# Comparing minibinder variants against a bacterial VOC domain-containing protein

Target, a bacterial VOC domain-containing protein: MLGSQNIDVSRYFYSSLMDMMGAKKVADSKTFLAWSFGDEKPVLAIGTPFDGEDASYGNGTMVALAASSVEDVDKLHKKALALGGQNEGDPGVRSGGFYCAYFRDLDGNKLNFHCKP

Starting minibinder: FKRARIRLKIKDEPIRDVEAVVEEQERMPDGSLVLILRARVRLKSGREAVAELFVRITKEGKIKVSKIFGPREGFIPASEIKSAEVLELLN

Structure prediction before any mutation:
């Protein structure tokens, strides 16, 4: 689960991106948010920091979100930056052949959008 | 709820029944209940790790268990949780 210092800020940031991805919101409370990408896929979950064991929650991990096309990767990355996200790598093909774009959210969590071109 | 018993199949591990803590719980407007569960497990290697699950209980009482995105230090990656089942929810 990704960490959020302010759930309302995270709701603003992620609601736009998840709508563009066609994800279904499956939790929305004062303490956490979640979106589903389909029955067999993991849930994206975002919540307030847990105890000290969650101190590394946003550090050293990356969430990889599959998009439908190169065009969608570009649009999603541009939108993430417009919402105040930090650029961590412009859209482009990486050594594994996937088209990827990288960003950090407003809490410093690292994410990418990717697709097979 | 505050705790749960869950059955886990983790990659390269025997099936096990473990106790999980309910870390988050919320009633949704559609009447469903959503939970975040965490269970500490000791793997065959001696490594301690946390299994983290998203659970949705419909208003009809059907339970759906989902994995959560992202490898994270100290947590079992979603790809390594091969199956998970809620056996019992506890107060």
């Amino acid at each position: 689960m990704l960490g959020s210092q302010n759930i309302d800020v995270s709701r603003y940031f992620y609601s736009s991106l998840m709508d563009m991805m066609g994800a279904k919101k499956v939790a929305d409370s004062k303490t956490f948010l979640a979106w589903s990408f389909g029955d067999e896929k993991p849930v994206l979950a975002i919540g307030t920091p847990f105890d000290g064991e969650d101190a590394s929650y946003g550090n050293g991990t990356m969430v990889a979100l599959a998009a439908s096309s190169v065009e969608d990767v570009d649009k999603l990355h541009k939108k993430a930056l417009a919402l105040g996200g930090q650029n961590e790598g412009d859209p482009g093909v990486r050594s594994g052949g996937f088209y990827c774009a990288y960003f950090r959210d407003l809490d410093g969590n690292k994410l990418n959008f990717h697709c097979k071109p | 709820f505050k705790r749960a018993r869950i059955r886990l199949k983790i990659k390269d591990e025997p099936i096990r029944d473990v106790e999980a803590v309910v870390e988050e719980q919320e009633r949704m407007p559609d009447g469903s209940l959503v939970l975040i569960l965490r269970a500490r497990v000791r793997l065959k290697s001696g490594r301690e790790a946390v299994a983290e699950l998203f659970v949705r209980i419909t208003k009809e009482g059907k339970i759906k268990v989902s994995k959560i995105f992202g490898p994270r230090e100290g947590f079992i990656p979603a790809s390594e949780i091969k199956s998970a089942e809620v056996l019992e929810l506890l107060n």

Every structure and binding outcome here comes from computation, and none from experiment.

## Candidate 1: E23W

Q: Binder E23, on strand 2, only grazes target F50. Is E23W harmful or helpful to the complex?

A: Helpful, the prediction says. W23 rests against target D51, and its broad ring probably covers more surface than glutamate does. This candidate becomes the current lead.

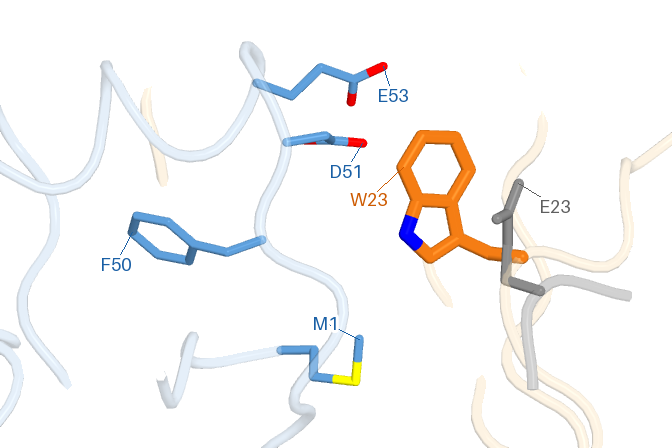
E23W near target F50, D51 and E53, with the old side chain gray, the new one orange and target residues blue. Each close-up shows one of several predicted models, with close polar atoms joined by dashes; only those that persist from model to model count as bonds in the text.

## Candidate 2: I68Y/R72I

Q: In a binder loop, I68 lightly brushes target M1, P42, V43 and A45, while R72 lies against target T61. Does I68Y/R72I compromise binding relative to the current lead?

A: Yes, predicted binding suffers badly, and the pair is dropped. No reliable bound arrangement emerges. Tyrosine may crowd the site, or arginine's reach and charge may be missed, but the effects cannot be separated.

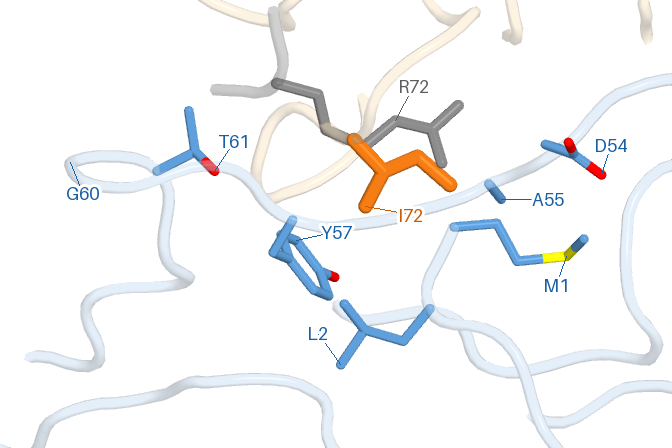
R72I near target M1, Y57, G60 and T61.

## Candidate 3: K67P

Q: Binder loop residue K67 forms a backbone-to-backbone hydrogen bond with target V43. On a budget that covers only improved binders, does K67P qualify?

A: It qualifies; predicted binding goes up, and K67P joins the current lead. The backbone bond survives, though binder W23 loses contact with target D51. The contacts show no obvious gain, so proline may help by stiffening the loop in its bound shape.

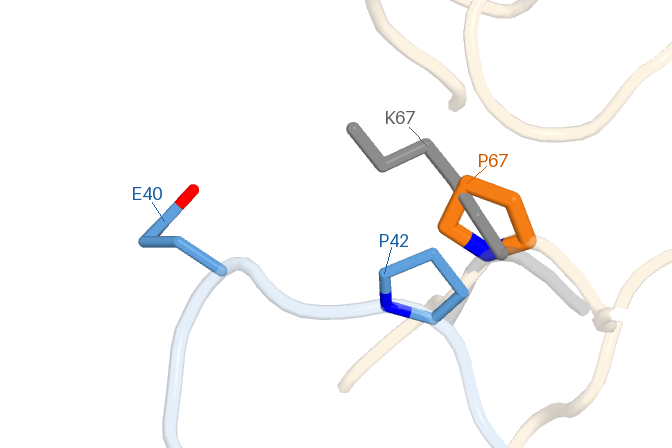
K67P beside target E40 and P42.

## Candidate 4: E24F/K64G

Q: Binder E24, on strand 2, hydrogen-bonds to target T31 and touches target F32. Binder K64, on strand 5, forms a salt bridge with target D39. Should E24F/K64G be considered a downgrade?

A: No, a predicted upgrade, and both mutations are kept. F24 nestles against target F32 and F50, while G64 makes no lasting contact. Binder W23 now meets target F50, and binder F54 meets target F32. Binder E26 trades packing against target S29 and F32 for a hydrogen bond to S29. The aromatic cluster plausibly outweighs the lost salt bridge, though neither mutation is tested alone.

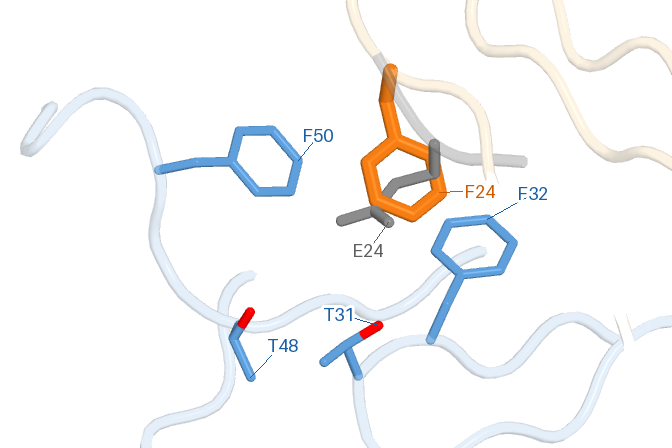
E24F among target T31, F32, T48 and F50.

## Candidate 5: E26I/V34L

Q: Binder E26, on strand 2, hydrogen-bonds to target S29 and T31, and binder V34, on strand 3, touches target F32. In which direction, if any, does E26I/V34L move binding?

A: Downward: modelled binding deteriorates, so the current lead stays. I26 only skims target S29 and T31, L34 contacts target A27 and F32, and binder S66 loses target V43. Isoleucine's inability to bond with the two hydroxyls is a possible cause, but L34 may contribute.

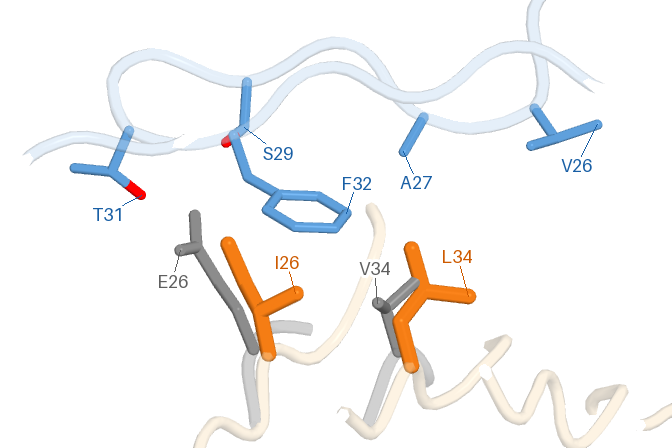
E26I/V34L near target A27, S29, T31 and F32.

## Candidate 6: F24R/F69L

Q: Binder F24 touches target F32 and F50. Binder loop residue F69 sits among target F37, P42, V43, L44, V63 and L65, with backbone bonds to target M1 and V43. Is F24R/F69L harmful or helpful?

A: Neither; it is predicted to be roughly neutral and is not kept. R24 retains both aromatic partners and hydrogen-bonds to the target backbone at T31 and T48. The smaller L69 loses target V63, L65 and the M1 bond. Gains and losses may cancel, or both changes may simply be tolerated.

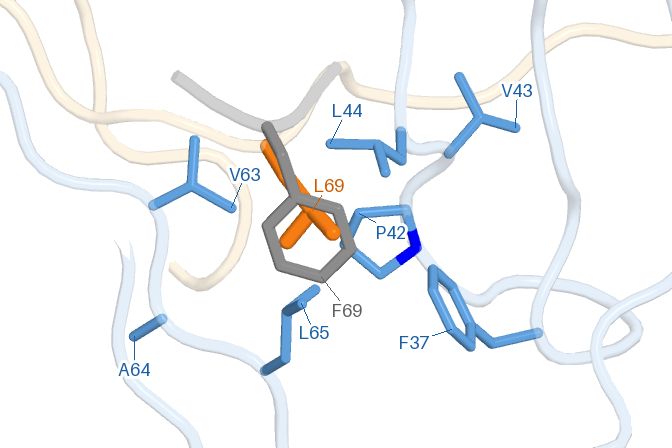
F69L among target F37, P42, V43, L44, V63 and L65.

## Candidate 7: F54L/P67K

Q: Binder F54, on strand 4, covers target V26, F32, A34 and V43. Binder P67 touches target P42 and bonds to the target backbone at V43. Does F54L/P67K compromise binding?

A: Yes, computed binding falls, and the pair is set aside. L54 no longer reaches target V26 or A34, and binder E52 loses its bond to target M1. K67 keeps proline's contacts. Thinner hydrophobic coverage and a looser loop could both play a part.

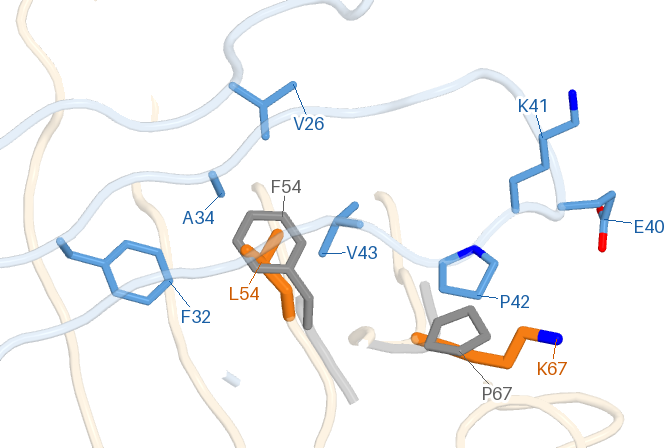
F54L/P67K near target V26, F32, A34, P42 and V43.

## Candidate 8: E26W

Q: Binder E26 hydrogen-bonds to target S29 and T31. If only improvements are worth paying for, does E26W qualify?

A: It doesn't; predicted binding drops sharply. W26 touches and bonds to target S29 but loses T31. Binder S66 also loses target V43, and binder R72 its salt bridge with target E53. A bulky, uncharged ring seems a poor match for this small polar loop.

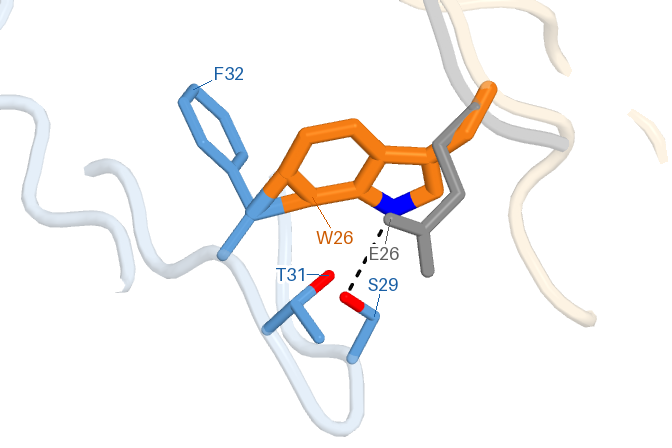
E26W beside target S29, T31 and F32.

## Candidate 9: F54P/E73I

Q: Binder F54 lies over target V26, F32, A34 and V43, while binder loop residue E73 has no consistent partner. Is F54P/E73I a downgrade from the current lead?

A: Yes, a large predicted downgrade, and it is discarded. The binder cannot be placed with confidence. Proline removes both the aromatic ring and a backbone hydrogen-bond donor, which could disrupt strand 4, although E73I may share the blame.

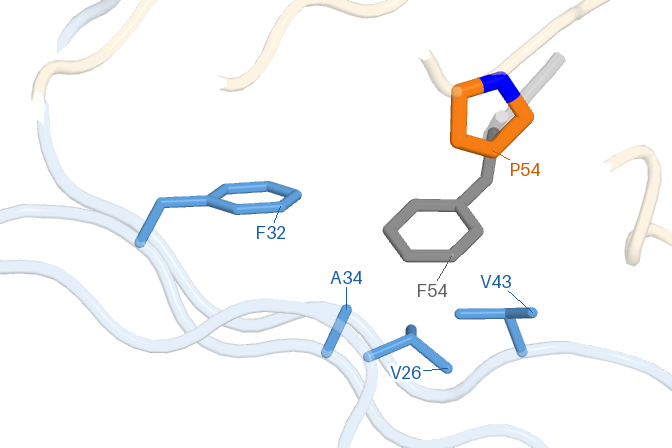
F54P near target V26, F32, A34 and V43.

## Candidate 10: F24R

Q: Binder F24 rests against target F32 and F50. Which way, if any, does F24R alone shift binding?

A: No clear change is predicted, so F24 stays. R24 contacts target M1, F32, G47 and F50 and bonds to the target backbone at T31 and T48. Binder E26 loses its bond to target S29, and binder R72 its salt bridge with target E53. Arginine's long chain and flat tip apparently substitute for the ring.

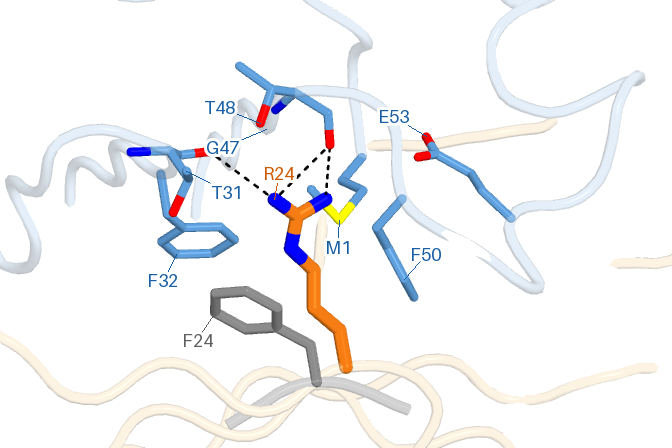
F24R among target T31, F32, G47, T48 and F50.

## Candidate 11: F69Y

Q: Binder F69 fills the pocket formed by target F37, P42, V43, L44, V63 and L65. Does F69Y harm or help the complex?

A: Neither; the prediction is about level, and F69 stays. Tyrosine preserves those contacts and the backbone bonds to target M1 and V43. The pocket seems to accept the hydroxyl without rewarding it.

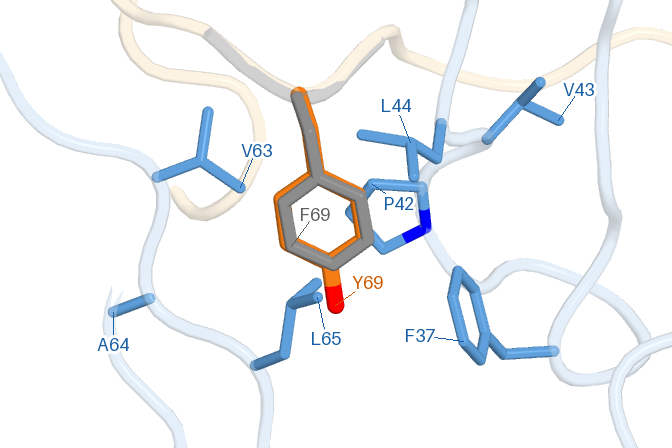
F69Y among target F37, P42, V43, L44, V63 and L65.

## Candidate 12: E26S

Q: Binder E26 reaches target S29 and T31 through hydrogen bonds. Does E26S compromise binding?

A: Yes, it weakens predicted binding, so E26 stays. S26 makes no persistent contact, binder W23 loses target F50, and the salt bridge from binder R72 to target E53 disappears. Polarity alone appears insufficient, since serine lacks glutamate's length and charge.

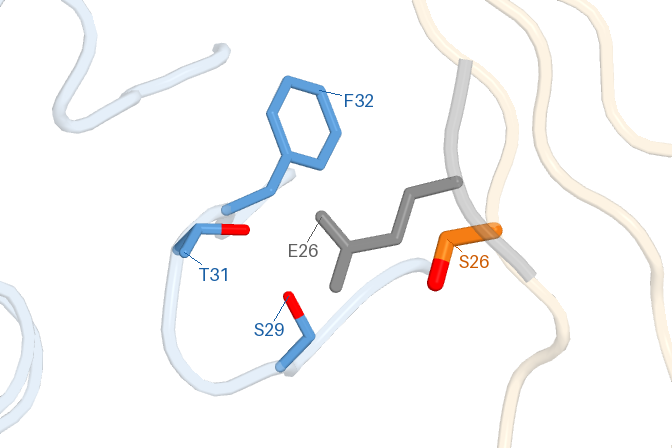
E26S beside target S29, T31 and F32.

## Candidate 13: E52Q/P67I

Q: Binder E52, on strand 4, hydrogen-bonds to the backbone of target M1. Binder P67 touches target P42 and shares a backbone bond with target V43. With funds only for better binders, does E52Q/P67I qualify?

A: It doesn't; expected binding falls steeply, and no dependable complex is modelled. Losing glutamate's charge or proline's rigidity could matter, but there are no contacts to settle which.

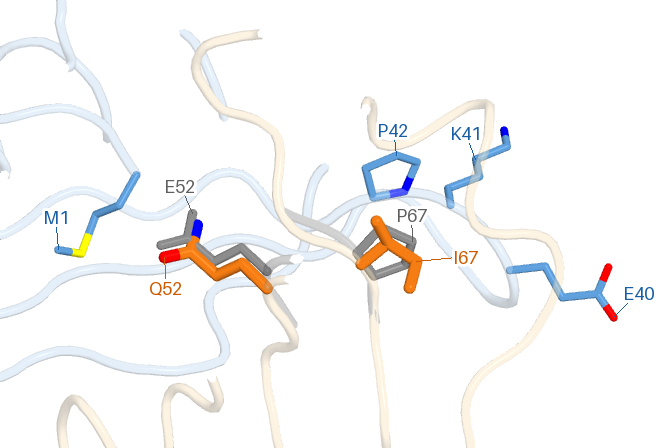
E52Q/P67I near target M1, E40, K41 and P42.

## Candidate 14: W23E/A78L

Q: Binder W23 touches target F50, and binder loop residue A78 touches target P42. Should W23E/A78L count as a downgrade?

A: No, it is a computed upgrade and becomes the current lead. Both positions keep their partners. Binder I36 and R38 gain contact with target F50, and binder R72 bonds to target S56, while binder E52 loses its bond to target M1. Leucine may cover P42 better than alanine, but the pair does not isolate that effect. Tryptophan at 23 appears dispensable here.

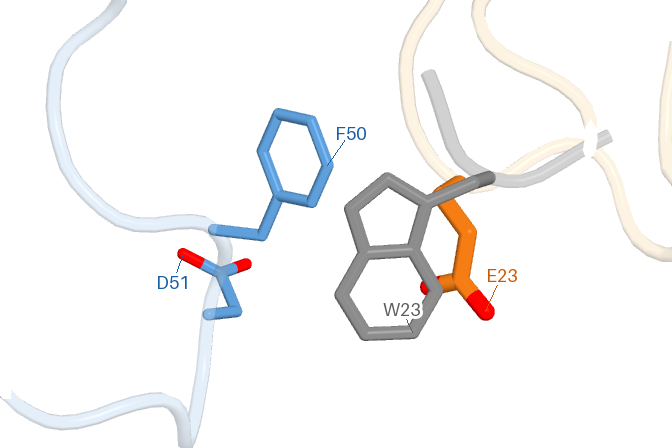
W23E beside target F50 and D51.

## Candidate 15: V34Q/F69Y

Q: Binder V34 now touches target A27, and binder F69 occupies its hydrophobic pocket, with backbone bonds to target M1 and V43. In which direction, if any, does V34Q/F69Y take binding?

A: Far downward in the prediction, with no trustworthy placement, so the current lead stays. F69Y alone is neutral in an earlier background, which casts suspicion on V34Q. A longer, polar side chain may not suit this nonpolar contact.

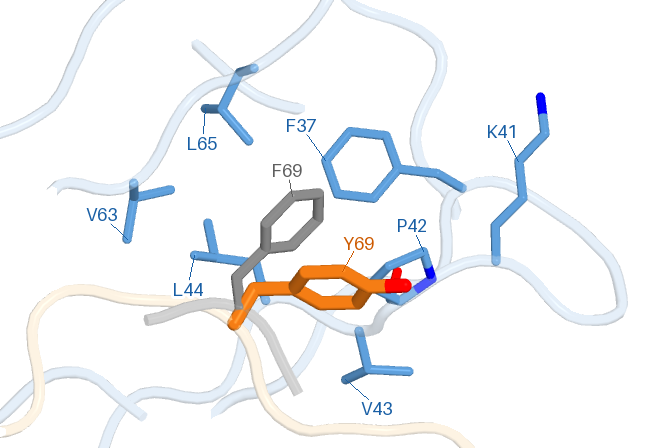
F69Y, laid onto the earlier design's pose, near target F37, P42, V43, L44, V63 and L65.

## Candidate 16: I36M

Q: Binder I36, on strand 3, leans against target F32 and F50. Is I36M harmful or helpful?

A: Very harmful, by prediction, so I36 stays. The binder docks differently, with M36 against target F98. Although both side chains are hydrophobic, branched isoleucine may brace the strand and the aromatic cluster as flexible methionine cannot.

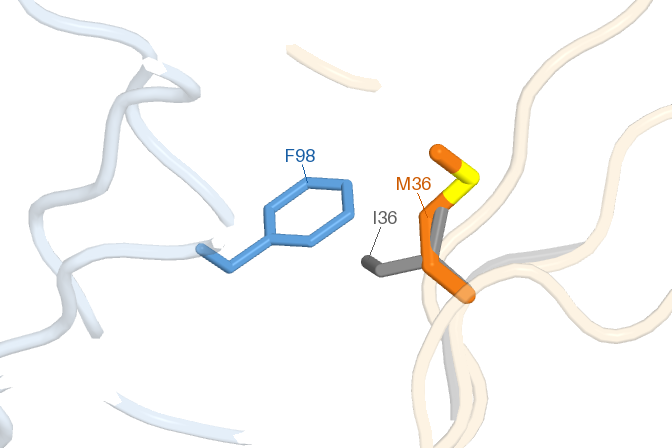
I36M near target F98, with the old binder laid onto the new pose.

## Candidate 17: R38L/R56E

Q: Binder R38, on strand 3, touches target F50 and forms a salt bridge with target E53. Binder R56, on strand 4, touches target V26. Does R38L/R56E compromise binding?

A: Yes, predicted binding is severely compromised, and the pair is dropped. No convincing complex emerges. Leucine cannot form the salt bridge, and R56E reverses a charge, so either or both could be responsible.

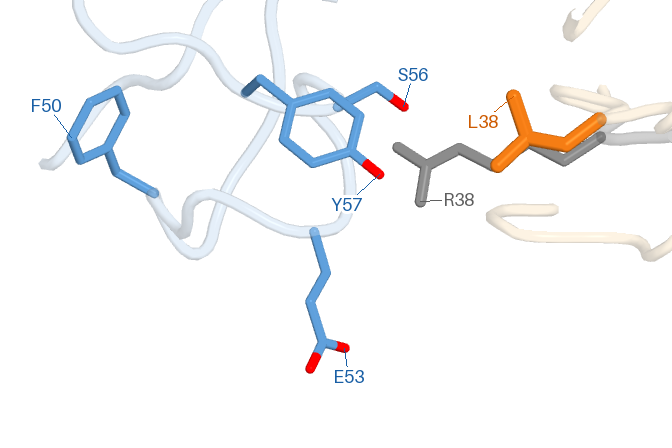
R38L near target F50, E53, S56 and Y57.

## The final design

Candidate 14 is the best overall, with far better predicted binding than the start. It carries E24F/K64G/K67P/A78L, with position 23 back to glutamate.

Final sequence: FKRARIRLKIKDEPIRDVEAVVEFQERMPDGSLVLILRARVRLKSGREAVAELFVRITKEGKIGVSPIFGPREGFIPLSEIKSAEVLELLN

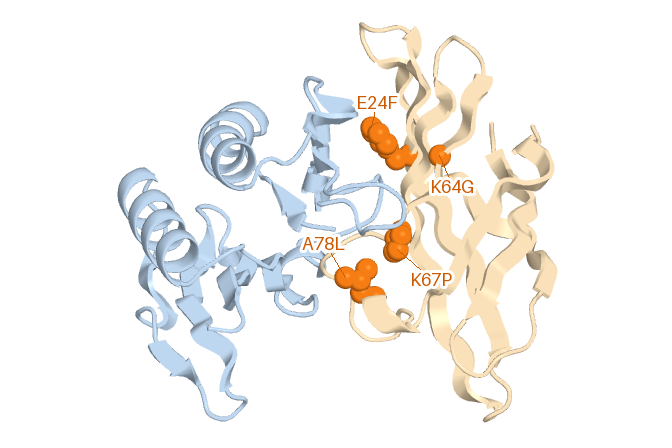
The final complex, with the target pale blue, the binder pale orange and side chains that differ from the start as orange spheres.

## What this target wants from a binder

The predictions favor covering the target's hydrophobic patches. Target F32 and F50 suit phenylalanine or arginine at binder position 24 and isoleucine at 36. Binder F54 spans target V26, F32, A34 and V43. The pocket around target F37 and L44 takes phenylalanine or tyrosine at binder position 69, with leucine tolerated alongside F24R. Beside target P42, proline is favored at binder position 67, and leucine at 78 may help.

Polar contacts frame these patches. The best model pairs the binder's loop backbone with target M1, V43 and T61, binder E26 with target S29, and binder R38 and R72 with target E53.

The predictions most directly disfavor serine or tryptophan at binder position 26 and methionine at 36. Paired mutations also suggest caution about removing the binder's F54 ring, making its position 34 polar, neutralizing its E52, or replacing its arginines at 38, 56 and 72.